# Fitting a minibinder to YoeB

How can a small helical protein cover exposed hydrophobic side chains while satisfying the polar groups around them? This site on YoeB, a putative mRNA interferase from Fusobacterium, poses that problem by mixing aromatic, aliphatic and charged residues across helices and loops. All structures and binding effects here are model predictions, and experiments might disagree.

Target sequence: MDNYKWNPDGWREYLNWVAQNKINIVEKIINLIEDILKNGALKGIGKPERLKHTKNKILYSRRIDQYNRLIYGIEAETNKPYFISCIGHYKNLKEILKRVEDIELK

Starting binder, 72 residues: MSLQDVQREFIEAVRKAKRTEDPKKARREALKEGLEYLERRRRRKGRRYFSESDLVEAFAIAIEKFAALLAQ

A model of the two together, with the target as the first chain:
């Protein structure tokens, strides 16, 4: 039974961190995901918050470091996390929304 | 075995490989093989996402490939 899914472009961003040997960033992303699975979307480490101005999409973020955020939602069909992006700071919101345009989030 | 477990296993392999020659190339090749597996699985299943179970298998593939590349 799967506990979550990754957007393919978001996963490629994760793999870029691994390829660059950015171990601190990689480990932080792992820890954030474990925390999301344990505590839900809005409780836990990494200053969880709901993103504003996301149209009809309910999106959350957690802090990876000063420059980078883990962006995710909760899939309505399965009630499980959907990981969308793990590079950059909120400036790519249009791209983030495109990644989930066909997915029902709650 | 969770995806987090295999992700951490790969990180540890990378840390140990810092003591060998040319680990960056081996790391990139190993990750590429895992990603190619993921894309084939996603296309075959007609999905627009990567499932946790396929991600686990992809990292298992990458770990094996990385070890093989370092062993020559």

Each design alters the parent sequence, the best binder so far. Replaced residues always belong to the binder.

## 1. Position 25

Problem: Would you expect arginine in place of Lys25 to help engage the target?

Solution: No, predicted engagement is about the same, so the parent stays. Neither side chain makes lasting target contact from this position in helix 2.

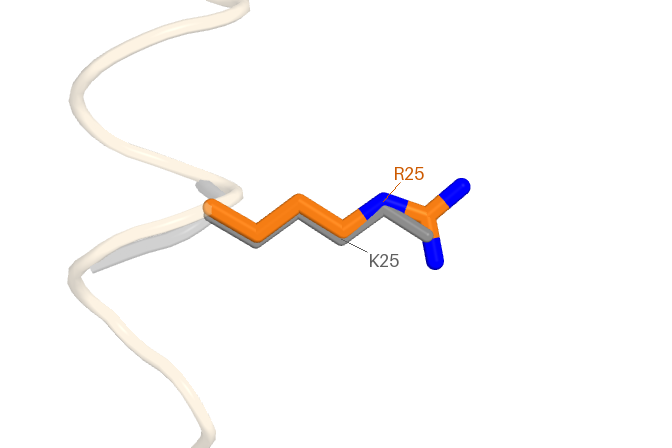
Arginine in place of Lys25, with old side chains gray, new ones orange and target residues blue, though none is near enough to draw here. Throughout, dashed lines are the polar contacts of just the one model drawn; the description keeps to bonds found in a majority of the models.

## 2. Positions 39, 42 and 50

Problem: Do tyrosine in place of Glu39, methionine in place of Arg42 and alanine in place of Phe50 make binding tighter or looser?

Solution: Much looser, by prediction. The salt bridge to target Arg12 becomes a hydrogen bond. Ala50 keeps the backbone hydrogen bond to target Trp6 but loses the ring's contacts with Pro8 and Trp11. Either loss could outweigh Met42 settling against target Pro8.

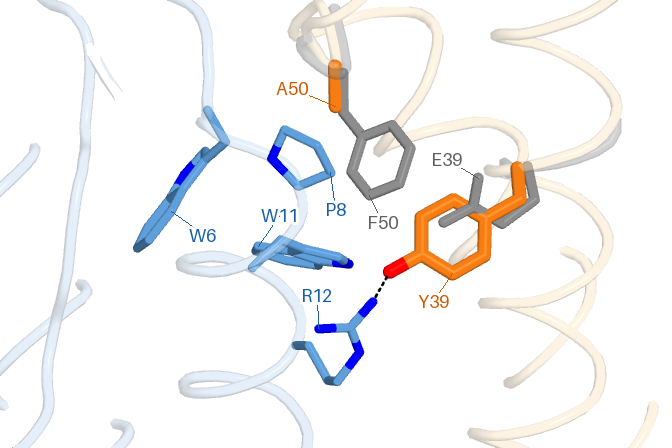
Alanine in place of Phe50 and tyrosine in place of Glu39, with target Trp6, Pro8, Trp11 and Arg12.

## 3. Position 48

Problem: Is binding predicted to strengthen with lysine in place of Arg48?

Solution: No, it appears comparable, and the parent stays. Either positive side chain forms this loop's salt bridge with target Asp102.

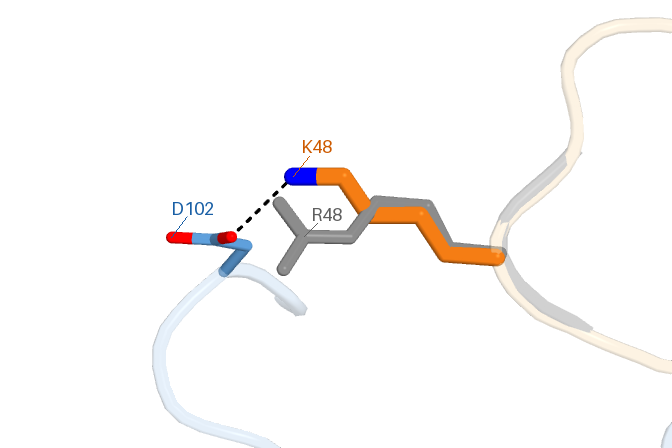
Lysine in place of Arg48, with target Asp102.

## 4. Positions 3, 49 and 59

Problem: Should tryptophan in place of Leu3, isoleucine in place of Tyr49 and leucine in place of Phe59 aid engagement?

Solution: No, they are expected to hinder it greatly. Trp3 reaches additional target residues Tyr14, Ile30 and Ile33, and Ile49 adds Ile103. Leu59 leaves target Tyr14 and Leu15, and the bridge to Asp102 disappears. No replacement can be singled out.

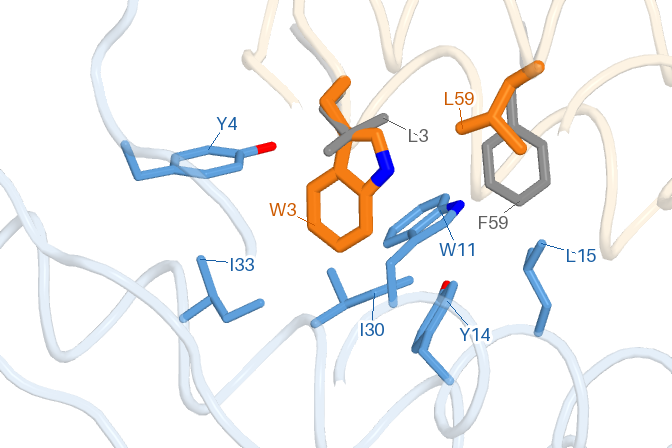
Tryptophan in place of Leu3 and leucine in place of Phe59, with target Tyr4, Trp11, Tyr14, Leu15, Ile30 and Ile33.

## 5. Position 49

Problem: Does serine in place of Tyr49 give a tighter or looser binder?

Solution: A far looser one, as modelled. This loop residue still meets target Lys5 and adds Tyr82, so the contacts leave the decline unexplained. Perhaps the ring supports the loop.

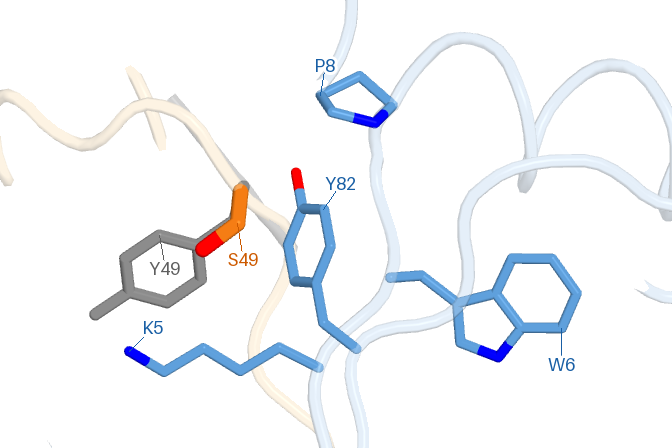
Serine in place of Tyr49, with target Lys5, Trp6, Pro8 and Tyr82.

## 6. Positions 7, 18 and 31

Problem: Is stronger binding predicted with tyrosine in place of both Gln7 and Lys18, and methionine in place of Leu31?

Solution: No, it appears much weaker. Tyr7 reaches target Val18 and Val26 but forfeits glutamine's hydrogen bond to Tyr14. Met31 loses target Ala19, and Tyr18 finds no steady partner. The lost hydrogen bond may contribute.

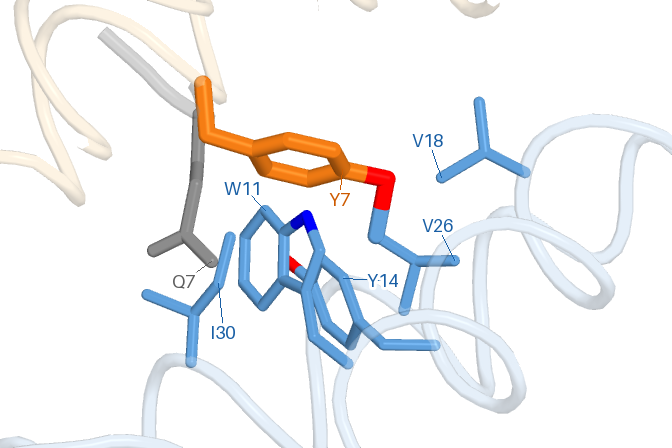
Tyrosine in place of Gln7, with target Trp11, Tyr14, Val18, Val26 and Ile30.

## 7. Position 50

Problem: Would you expect tryptophan in place of Phe50 to help?

Solution: No, predicted engagement falls sharply. Contacts with target Trp6, Pro8 and Trp11 persist, offering little explanation. The larger ring may shift the binder, since its Arg27 loses a hydrogen bond to target Val18.

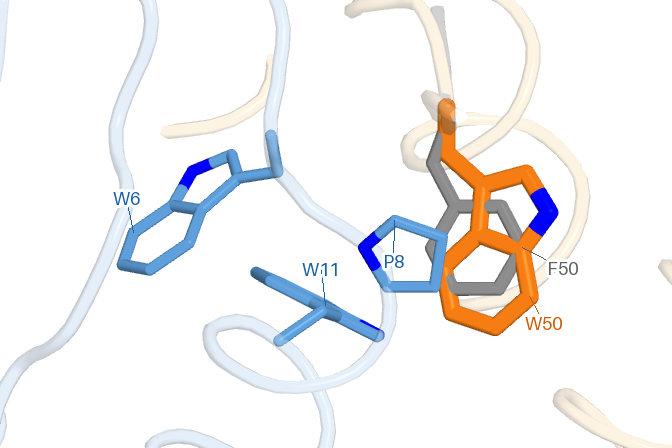
Tryptophan in place of Phe50, with target Trp6, Pro8 and Trp11.

## 8. Position 59

Problem: Is the design with valine in place of Phe59 tighter or looser?

Solution: Tighter, by prediction, and it becomes the parent sequence. This helix 3 residue keeps target Trp11 but releases Tyr14 and Leu15. Relief of crowding is plausible, though the contacts do not establish it. In design 4, other replacements obscured leucine's effect here.

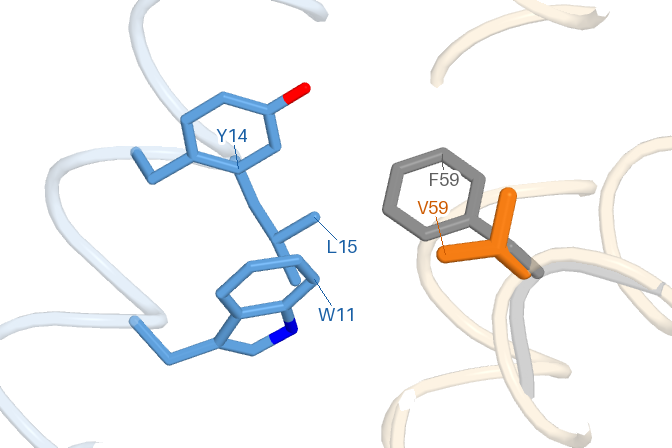
Valine in place of Phe59, with target Trp11, Tyr14 and Leu15.

## 9. Position 3

Problem: Is isoleucine in place of Leu3 predicted to strengthen binding?

Solution: No, binding appears weaker. Isoleucine still touches target Tyr4 but misses Trp11, and binder Gln4 loses its hydrogen bond to Tyr4. Branching nearer the backbone probably shortens its reach.

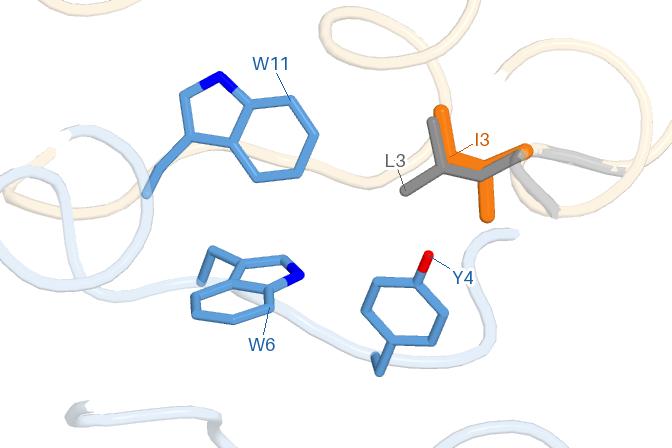
Isoleucine in place of Leu3, with target Tyr4, Trp6 and Trp11.

## 10. Positions 4, 14 and 38

Problem: Should leucine in place of Gln4, isoleucine in place of Val14 and alanine in place of Leu38 help engagement?

Solution: Yes, they are predicted to help, and all three enter the parent sequence. Leu4 gives up hydrogen bonding to target Tyr4 but adds Ile33 to its contacts with Ile30 and Glu34. Ile14 only grazes the target, and Ala38 withdraws from target Trp11. Leucine plausibly suits the isoleucine patch, but the credit belongs to the group.

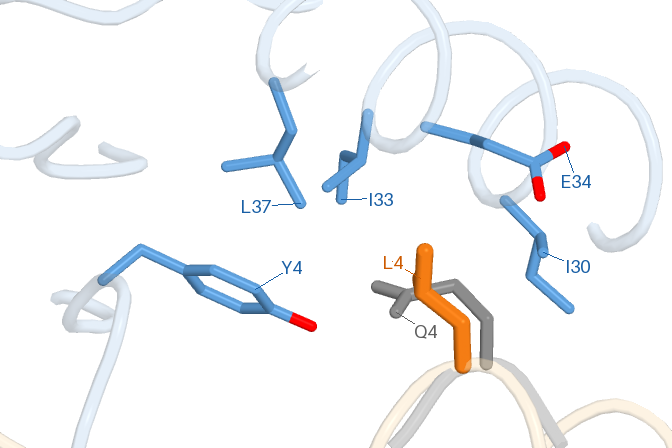
Leucine in place of Gln4, with target Tyr4, Ile30, Ile33, Glu34 and Leu37.

## 11. Positions 7, 35 and 55

Problem: Do tyrosine in place of Gln7, glutamine in place of Leu35 and valine in place of Leu55 tighten or loosen binding?

Solution: They loosen predicted binding greatly. Tyr7 hydrogen-bonds to target Tyr4 and Trp6 instead of Tyr14. Gln35 brings a polar group to target Trp11, while Val55 keeps leucine's partners. The salt bridge to target Arg12 also breaks, leaving several possible causes.

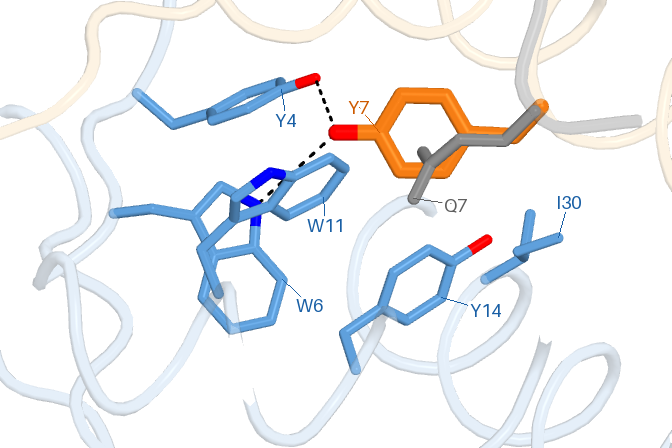
Tyrosine in place of Gln7, with target Tyr4, Trp6, Trp11, Tyr14 and Ile30.

## 12. Positions 27, 52 and 55

Problem: Is stronger binding predicted with glutamine in place of Arg27, lysine in place of Glu52 and phenylalanine in place of Leu55?

Solution: No, it appears far weaker, and the binder cannot be placed reliably. Lysine might have relieved repulsion from target Asp2, but phenylalanine may crowd target Trp6 and Trp11, and glutamine lacks arginine's reach. These remain guesses.

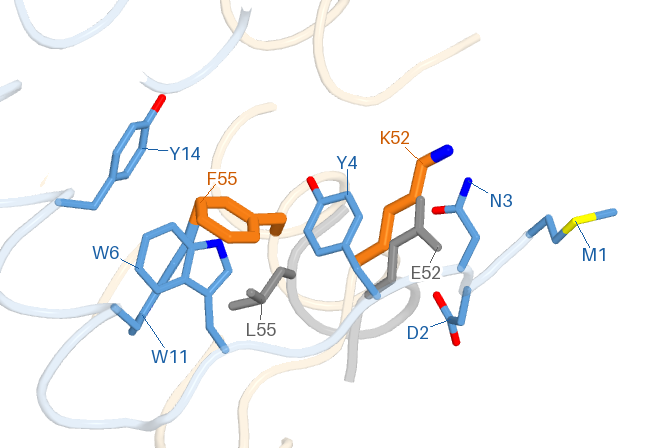
Lysine in place of Glu52 and phenylalanine in place of Leu55, with target Asp2, Tyr4, Trp6 and Trp11 among the neighbors.

## 13. Position 3

Problem: Would you expect arginine in place of Leu3 to help?

Solution: No, it is expected to hinder engagement. Arginine only brushes target Met1, Asn3 and Tyr4. Like isoleucine, it misses target Trp11, suggesting that leucine's nonpolar fit matters.

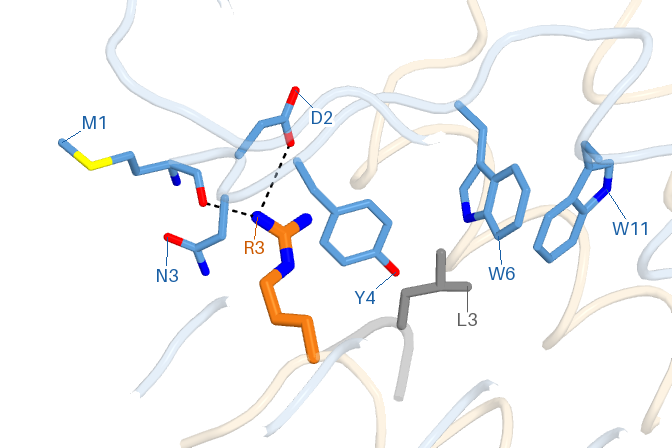
Arginine in place of Leu3, with target Tyr4, Trp6 and Trp11 among the neighbors.

## 14. Positions 27, 39 and 53

Problem: Do lysine in place of Arg27, glutamine in place of Glu39 and asparagine in place of Ser53 give tighter or looser binding?

Solution: Looser, as computed. Lys27 preserves hydrogen bonds to the target backbone at Val18 and Ala19. However, neutral Gln39 cannot form the salt bridge with target Arg12, and Asn53 loses serine's side-chain hydrogen bond to target Asp2. Either loss may matter.

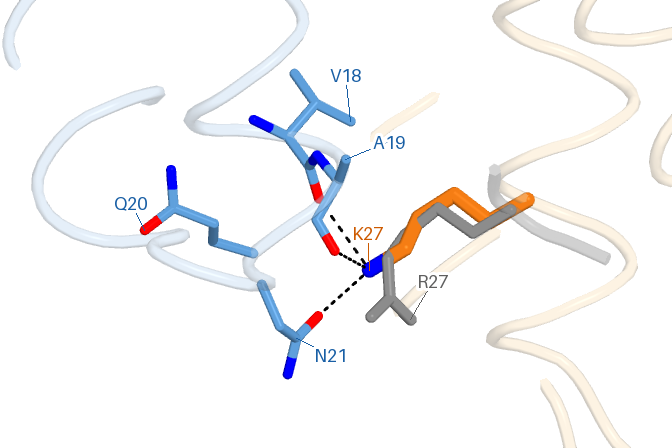
Lysine in place of Arg27, with target Val18, Ala19, Gln20 and Asn21.

## 15. Positions 42, 52 and 55

Problem: Is binding predicted to strengthen with glycine in place of Arg42, histidine in place of Glu52 and tyrosine in place of Leu55?

Solution: No, it appears much weaker, with no dependable binding arrangement. Removing like charges near target Arg12 and Asp2 does not suffice. Glycine may destabilize helix 2, or a ring at position 55 may crowd the target's tryptophans.

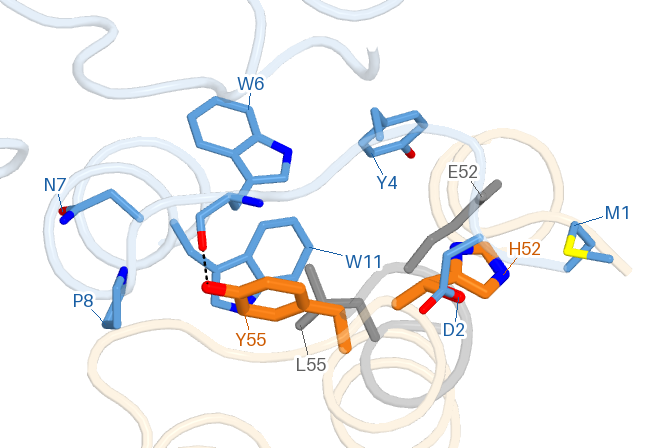
Histidine in place of Glu52 and tyrosine in place of Leu55, with target Asp2, Tyr4, Trp6 and Trp11 among the neighbors.

## 16. Position 27

Problem: Should histidine in place of Arg27 improve engagement?

Solution: No, predicted engagement drops. Histidine hydrogen-bonds to the backbone of target Val18 but misses Ala19. A longer, positive side chain probably suits the carbonyls at this target helix's end.

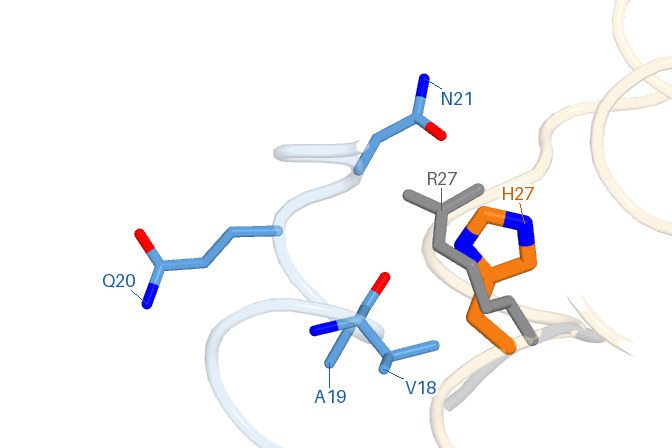
Histidine in place of Arg27, with target Val18, Ala19, Gln20 and Asn21.

## 17. Position 4

Problem: Does arginine in place of Leu4 make a tighter or looser binder?

Solution: Looser, by prediction. Arginine gains a salt bridge with target Glu34 but loses Ile33, suggesting that nonpolar coverage is worth more here.

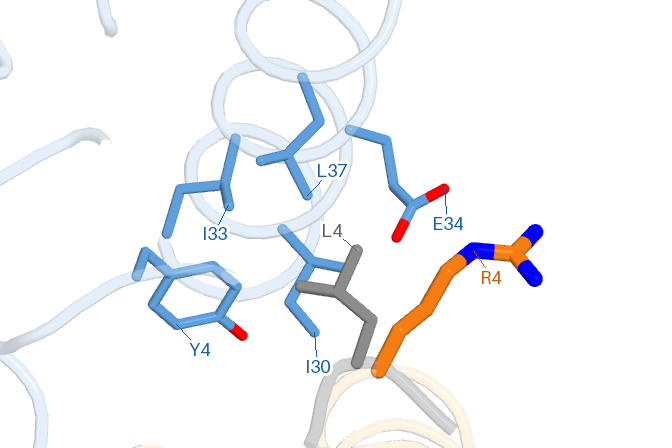
Arginine in place of Leu4, with target Tyr4, Ile30, Ile33, Glu34 and Leu37.

## What the predictions favor

Design 10 is the best overall, carrying Leu4, Ile14, Ala38 and Val59. Its interface is confidently modelled, and its predicted binding far exceeds the starting binder's.

Final binder: MSLLDVQREFIEAIRKAKRTEDPKKARREALKEGLEYAERRRRRKGRRYFSESDLVEAVAIAIEKFAALLAQ

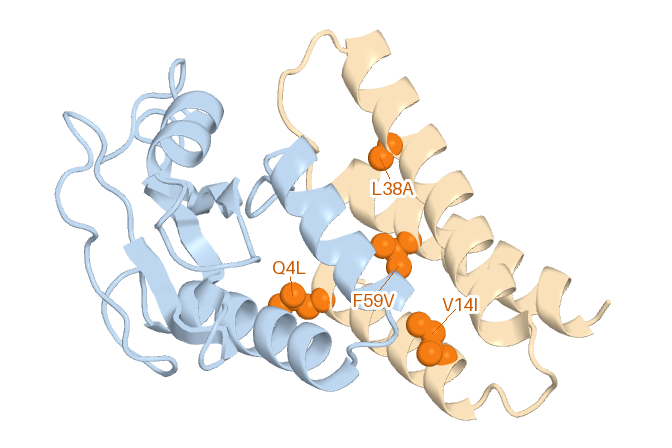
The final complex, with the target pale blue, the binder pale orange and replaced side chains as orange spheres.

The predictions favor fitted nonpolar side chains around target Trp11: binder Leu3, Phe50, Leu55 and a compact Val59. Binder Leu4 covers target Ile30 and Ile33, while Leu31 and Leu35 cover the stretch from Leu15 to Ala19.

Among polar contacts, they favor binder Arg27 against the backbone of target Val18 and Ala19, and a positive residue at binder position 48 facing Asp102. Less certainly, they support binder Gln7 against target Tyr14, Glu39 against Arg12, and Ser53 against Asp2.

They argue against arginine at binder positions 3 and 4, isoleucine at 3, histidine at 27, serine at 49 and tryptophan at 50. Tyrosine at 7 and rings at 55 are also suspect, though tried only alongside other replacements.